Designing a minibinder against restriction endonuclease subunit S

The site on this target, restriction endonuclease subunit S from Actinomycetota, mixes exposed aliphatic and aromatic side chains with acids, bases and histidines, mostly on helices. A binder must cover the greasy surface while giving the polar groups acceptable neighbors. Ours is a 70-residue minibinder that approaches with two helices. All structures and binding effects described here are computational predictions, not measurements.

Target sequence: MPAWEQRKASEVFQIVDDRGHPTLPVLSATQNQGMIYRDDSGRYIGHDESNEIGYKRVLPGDFVVHLRSFQGGFAHSQYEGITSPAYTVFRAKEPTSHSDRFWKHWFMSEHFIAGLSTVTYGIRDGRSISVDEFMNTFLAFPAVEEQAAISRLFDYLDDLITLHQRKRLSIRQRSPVWS

Starting binder sequence: DEEEEKEITAEILAKLIELAPKLIEIMELSQKDLSEEERELVDKEFEHLARKIRKLMNKFMDKIYEAAKQ

Each candidate is made from, and compared with, the best design so far, called the parent sequence. Mutations are always in the binder.

1. L to S at position 23 is computed to be strongly unfavorable. In the parent sequence, this leucine on the first helix rests against the target's L160 and I161, whereas serine only grazes L160. The binder's M27 also loses target H164. A small polar side chain probably leaves this hydrophobic patch poorly covered, and the parent sequence is kept.

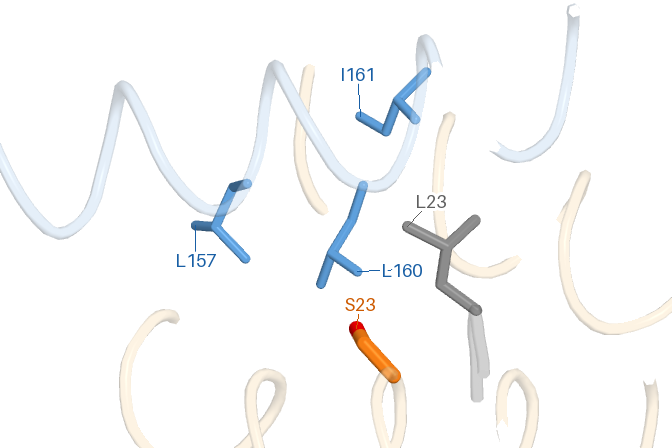
L to S at binder position 23, with the old side chain in gray, the new one in orange, and target L157, L160 and I161 in blue. Here and below, any dashes link polar atoms that lie close in one sampled model; the description keeps to bonds found in a majority of the models.

2. With D to R at position 62, predicted affinity is higher. Both side chains lie against target H111 from the second helix, and elsewhere the binder's F60 picks up target W4. The contact at position 62 does not explain the gain, though removing an acid in the neighborhood of target E110 may help. This candidate becomes the parent sequence.

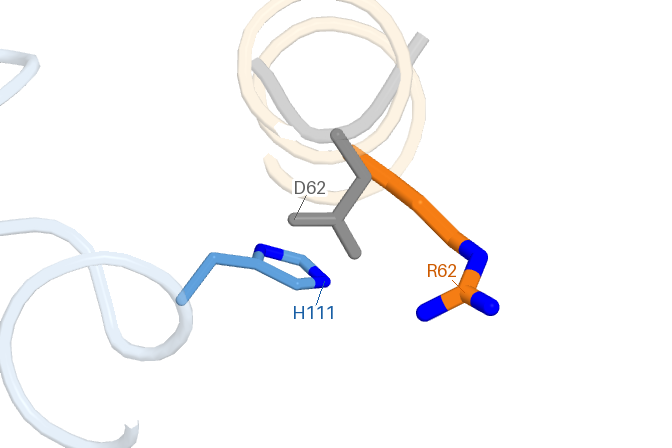
D to R at binder position 62, beside target H111.

3. R to H at position 62 leaves predicted affinity about the same. Histidine keeps the contact with target H111 and adds a hydrogen bond to it, while other contacts come and go. Arginine thus seems replaceable, which fits the idea that losing aspartate is what matters here. R62 stays.

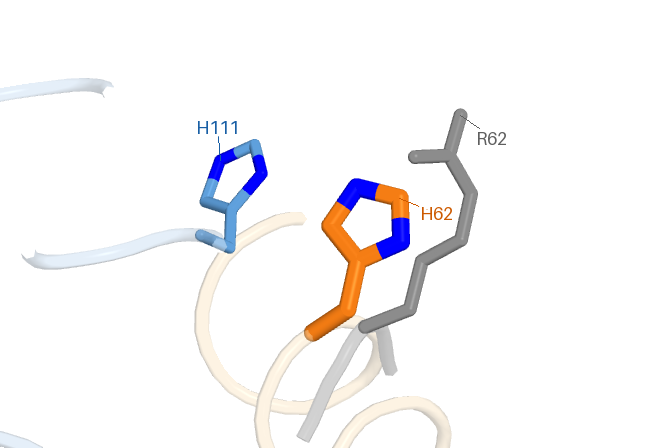
R to H at binder position 62, beside target H111.

4. N to E at position 58 is computed to be roughly neutral. Asparagine only brushes target E110 and H111. Glutamate lies against target S109 and E110 and hydrogen-bonds to the E110 backbone, but also brings two negative charges together. These effects may cancel, and the mutation is not kept.

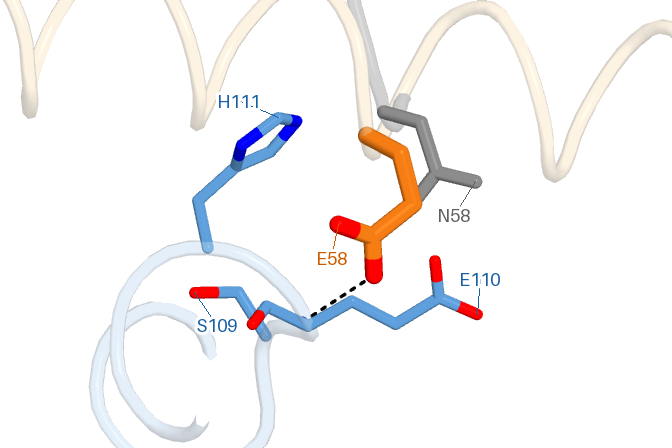
N to E at binder position 58, with target S109, E110 and H111.

5. Combining F to E at position 46, R to T at position 62 and I to F at position 64 makes little difference to predicted affinity. E46 hydrogen-bonds to target H164 but gives up phenylalanine's contacts with I161 and Q165. T62 adds a hydrogen bond to target H111. F64 keeps isoleucine's target partners W4, F102 and W106 and extends to A140, F141 and P142. Gains could be masking losses; the parent sequence is unchanged.

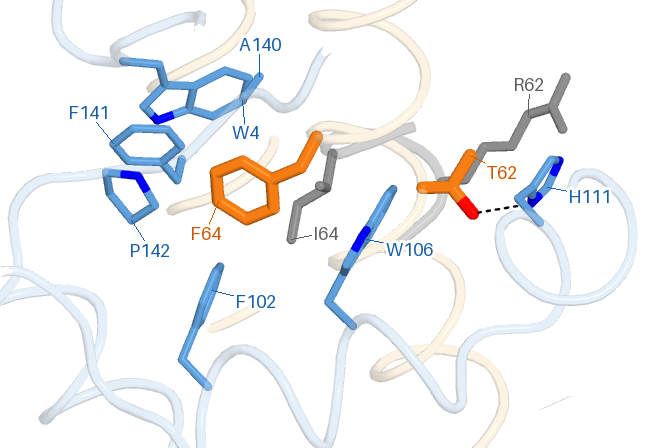
I to F at binder position 64 and R to T at position 62, with target W4, F102, W106, H111, A140, F141 and P142.

6. Predicted affinity is much lower after L to P at position 16. Leucine sits against target F154 and L157, while proline makes only glancing contact with L153 and L157. Proline also lacks the backbone NH that a helix uses for hydrogen bonding, so it may distort the first helix as well as uncover hydrophobic surface. Leucine stays.

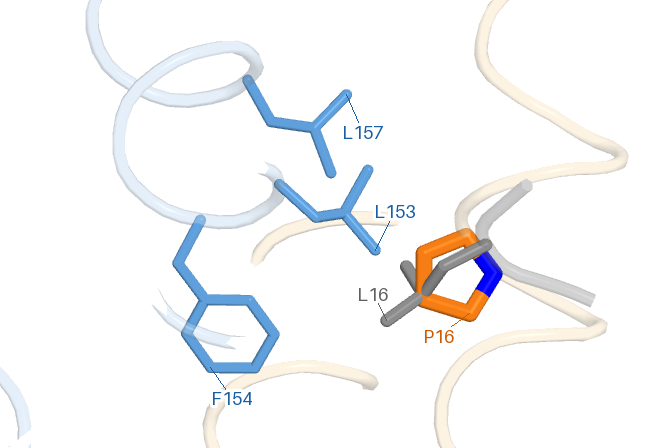
L to P at binder position 16, with target L153, F154 and L157.

7. M to F at position 61 has no clear effect on predicted affinity. The ring keeps methionine's contacts with target H105, W106, S109 and F154 and also reaches F102. This partly aromatic patch apparently has room for a bulkier group without rewarding it, and the mutation is set aside.

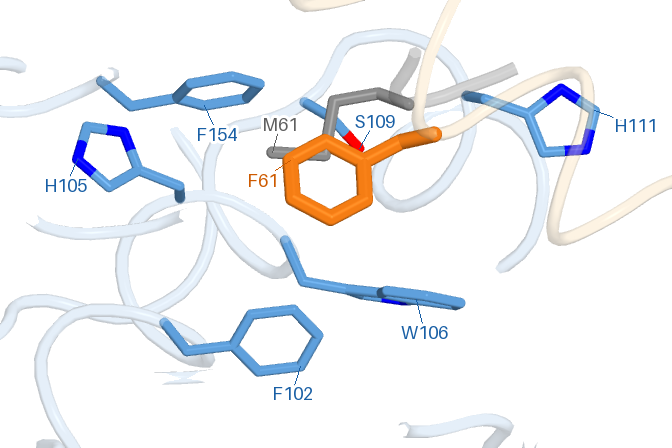
M to F at binder position 61, with target F102, H105, W106, S109, H111 and F154.

8. Together, I to V at position 24, F to M at position 46 and E to L at position 47 are computed to be strongly unfavorable. In the parent sequence, I24 touches target Y156, F46 covers target I161, H164 and Q165, and E47 forms a salt bridge with target R168. The candidate cannot be placed reliably on the target, so its contacts are unknown. Leucine cannot form that salt bridge, but no single mutation can be blamed, and all are dropped.

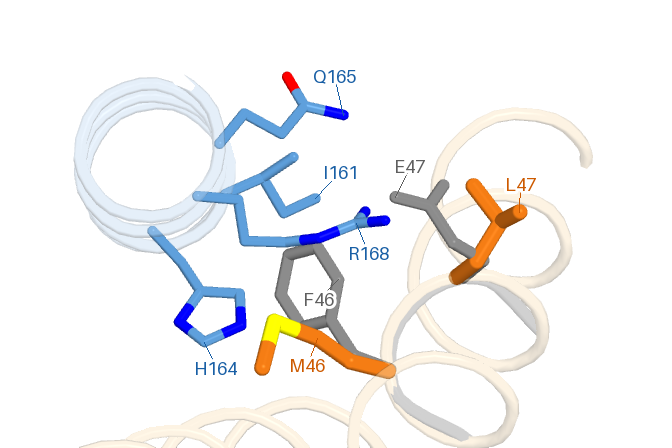
F to M at binder position 46 and E to L at position 47, overlaid on the parent's pose, with target I161, H164, Q165 and R168.

9. The next candidate carries D to Y at position 43, F to Y at position 46 and N to Q at position 58, and its predicted affinity is far lower. Y43 still touches target R168 but loses aspartate's salt bridge. Y46 keeps the old ring's contacts and hydrogen-bonds to the backbone of target I161, and Q58 does likewise with target E110. The lost charge pair is a plausible cause, though it is not tested alone. The parent sequence stands.

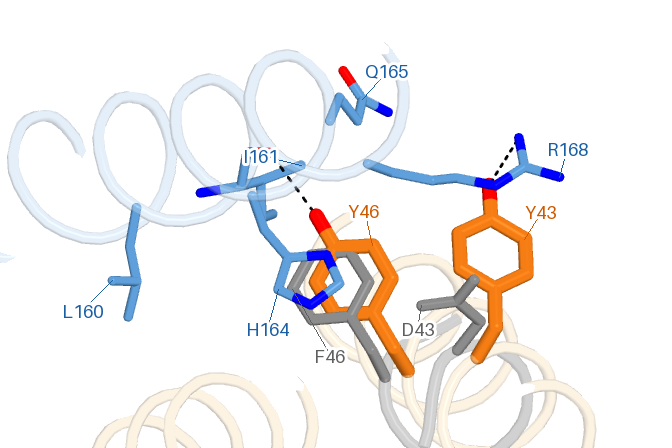
F to Y at binder position 46 and D to Y at position 43, with target L160, I161, H164, Q165 and R168.

10. F to Y at position 46, E to D at position 47 and K to F at position 69 are jointly computed to be unfavorable. Y46 again hydrogen-bonds to the backbone of target I161, but no longer packs against that residue. D47 preserves the salt bridge to target R168. F69 meets target F138, where lysine only skimmed Q6. Tyrosine at 46 has now appeared in two weakened candidates, which is suggestive but does not isolate it. This set is not kept.

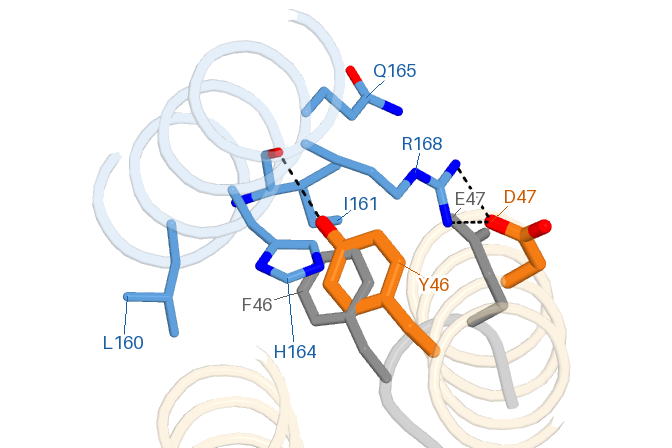
F to Y at binder position 46 and E to D at position 47, with target L160, I161, H164, Q165 and R168.

11. For N to D at position 58, predicted affinity is essentially unchanged. Aspartate replaces asparagine's faint contacts with hydrogen bonds to target H111, yet it sits near the like charge of target E110. As with glutamate, hydrogen bonding may offset repulsion, and N58 remains.

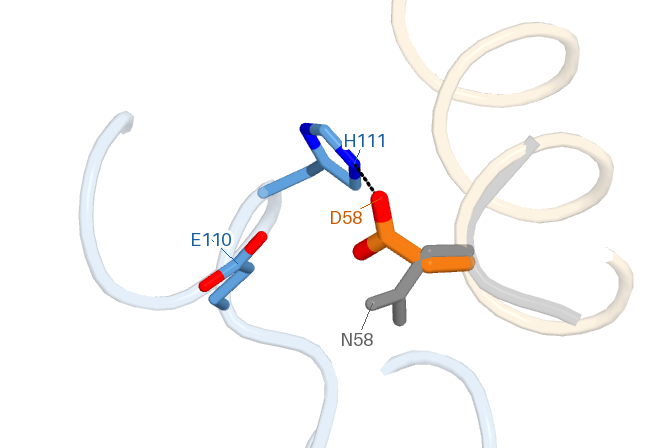
N to D at binder position 58, with target E110 and H111.

12. E to D at position 47, M to I at position 61 and Y to D at position 65 are together computed to be favorable. The shorter acid at 47 still pairs with target R168, and the binder's D43 gains a salt bridge to target R172. I61 keeps target W106 and S109 but lets go of H105 and F154. D65 retains tyrosine's contacts with target W106 and H111 and adds a hydrogen bond to H111. The new polar pairings may outweigh the lost packing, but the credit cannot be divided. All three mutations enter the parent sequence.

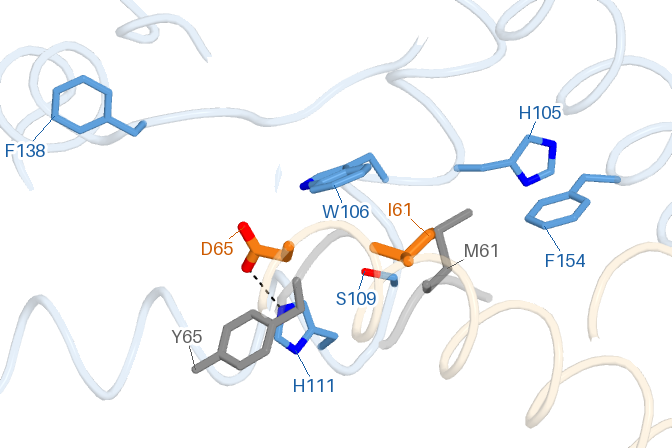
M to I at binder position 61 and Y to D at position 65, with target H105, W106, S109, H111, F138 and F154.

13. E to I at position 5 is computed to be about neutral. Either side chain, near the start of the first helix, leans on target W4. The binder's K6 and T9 lose that tryptophan while its F60 regains it, so contacts seem to be redistributed without benefit. Glutamate is retained.

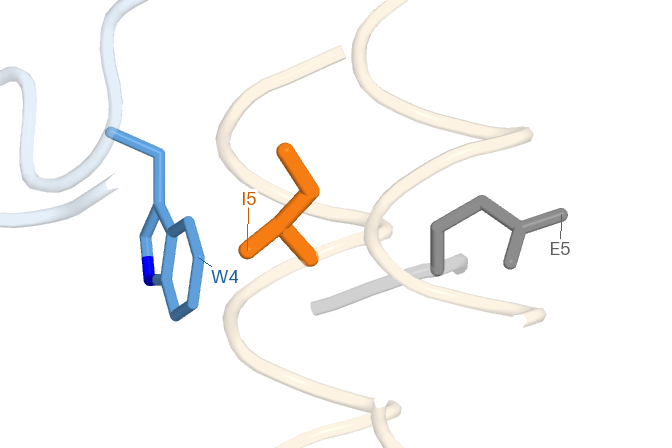
E to I at binder position 5, beside target W4.

14. Predicted affinity holds steady with L to M at position 13, M to L at position 27 and I to V at position 64. M13 settles against target I150 and L153, which leucine hardly reached. L27 keeps target L160 and H164, and V64 keeps target W4, W106 and A140. These conservative swaps preserve hydrophobic character, which probably explains the tolerance. None is carried forward.

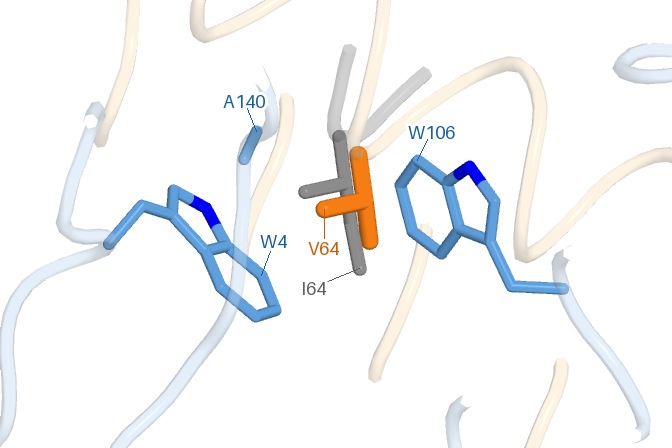
I to V at binder position 64, with target W4, W106 and A140.

15. L to Q at position 16, D to F at position 47 and F to K at position 60 give a much lower predicted affinity, and the binder shifts on the target. Q16 and K60 make no lasting target contact, whereas L16 covered target F154 and L157, and F60 covered I150 and F154. F47 trades the salt bridge with target R168 for packing on I161, H164 and Q165. Polar groups now replace hydrophobic contacts and a ring replaces a paired acid; any of these could contribute. The parent sequence is kept.

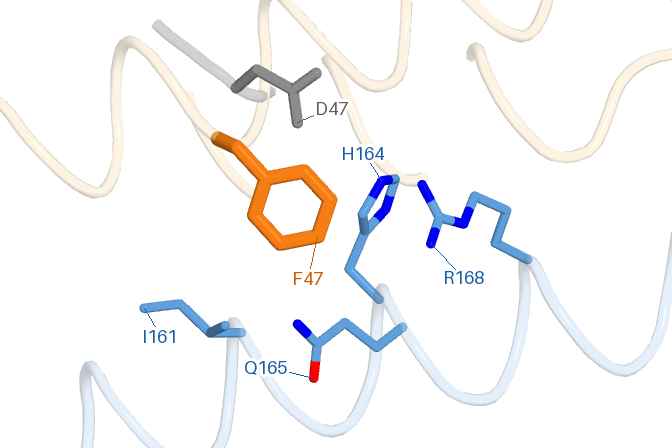
D to F at binder position 47, with target I161, H164, Q165 and R168.

The best design overall is candidate 12, which carries D to R at position 62, E to D at 47, M to I at 61 and Y to D at 65. Its predicted affinity is much higher than the starting design's, and its interface is modelled with confidence.

Final binder sequence: DEEEEKEITAEILAKLIELAPKLIEIMELSQKDLSEEERELVDKEFDHLARKIRKLMNKFIRKIDEAAKQ

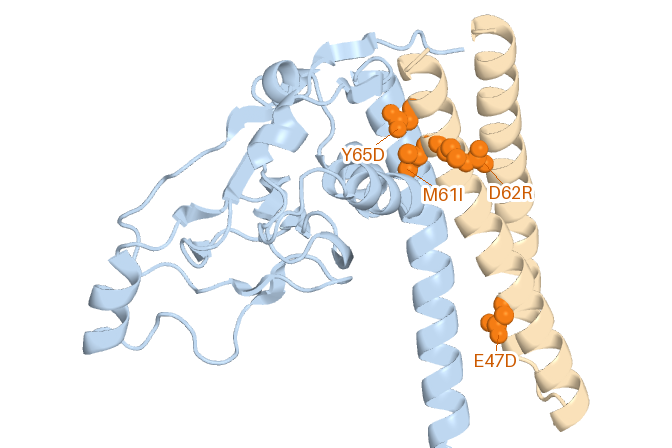
The final complex, with the target in pale blue, the binder in pale orange, and side chains that differ from the start as orange spheres.

The predictions favor a binder that covers the target's hydrophobic stripe of I150, L153, F154, L157, L160 and I161 with nonpolar side chains. The clearest evidence is for leucine at binder positions 16 and 23, with I17, M27, F46, I53, M57 and F60 completing the cover. Around target W4 and W106, binder positions 61 and 64 accept hydrophobic residues of several sizes.

At the polar edges, the predictions favor acids at binder positions 43 and 47, facing target R168 and R172, although that evidence comes from combined mutations. The binder's R54 pairs with target D158 in the final model. Near target H111, arginine or histidine suits position 62 better than aspartate, while aspartate fits at 65 in the best combination and position 58 tolerates an amide or an acid. The changes to avoid are proline at 16, small or polar residues in place of the leucines on the stripe, loss of the acids facing the arginines and, more tentatively, tyrosine at 46.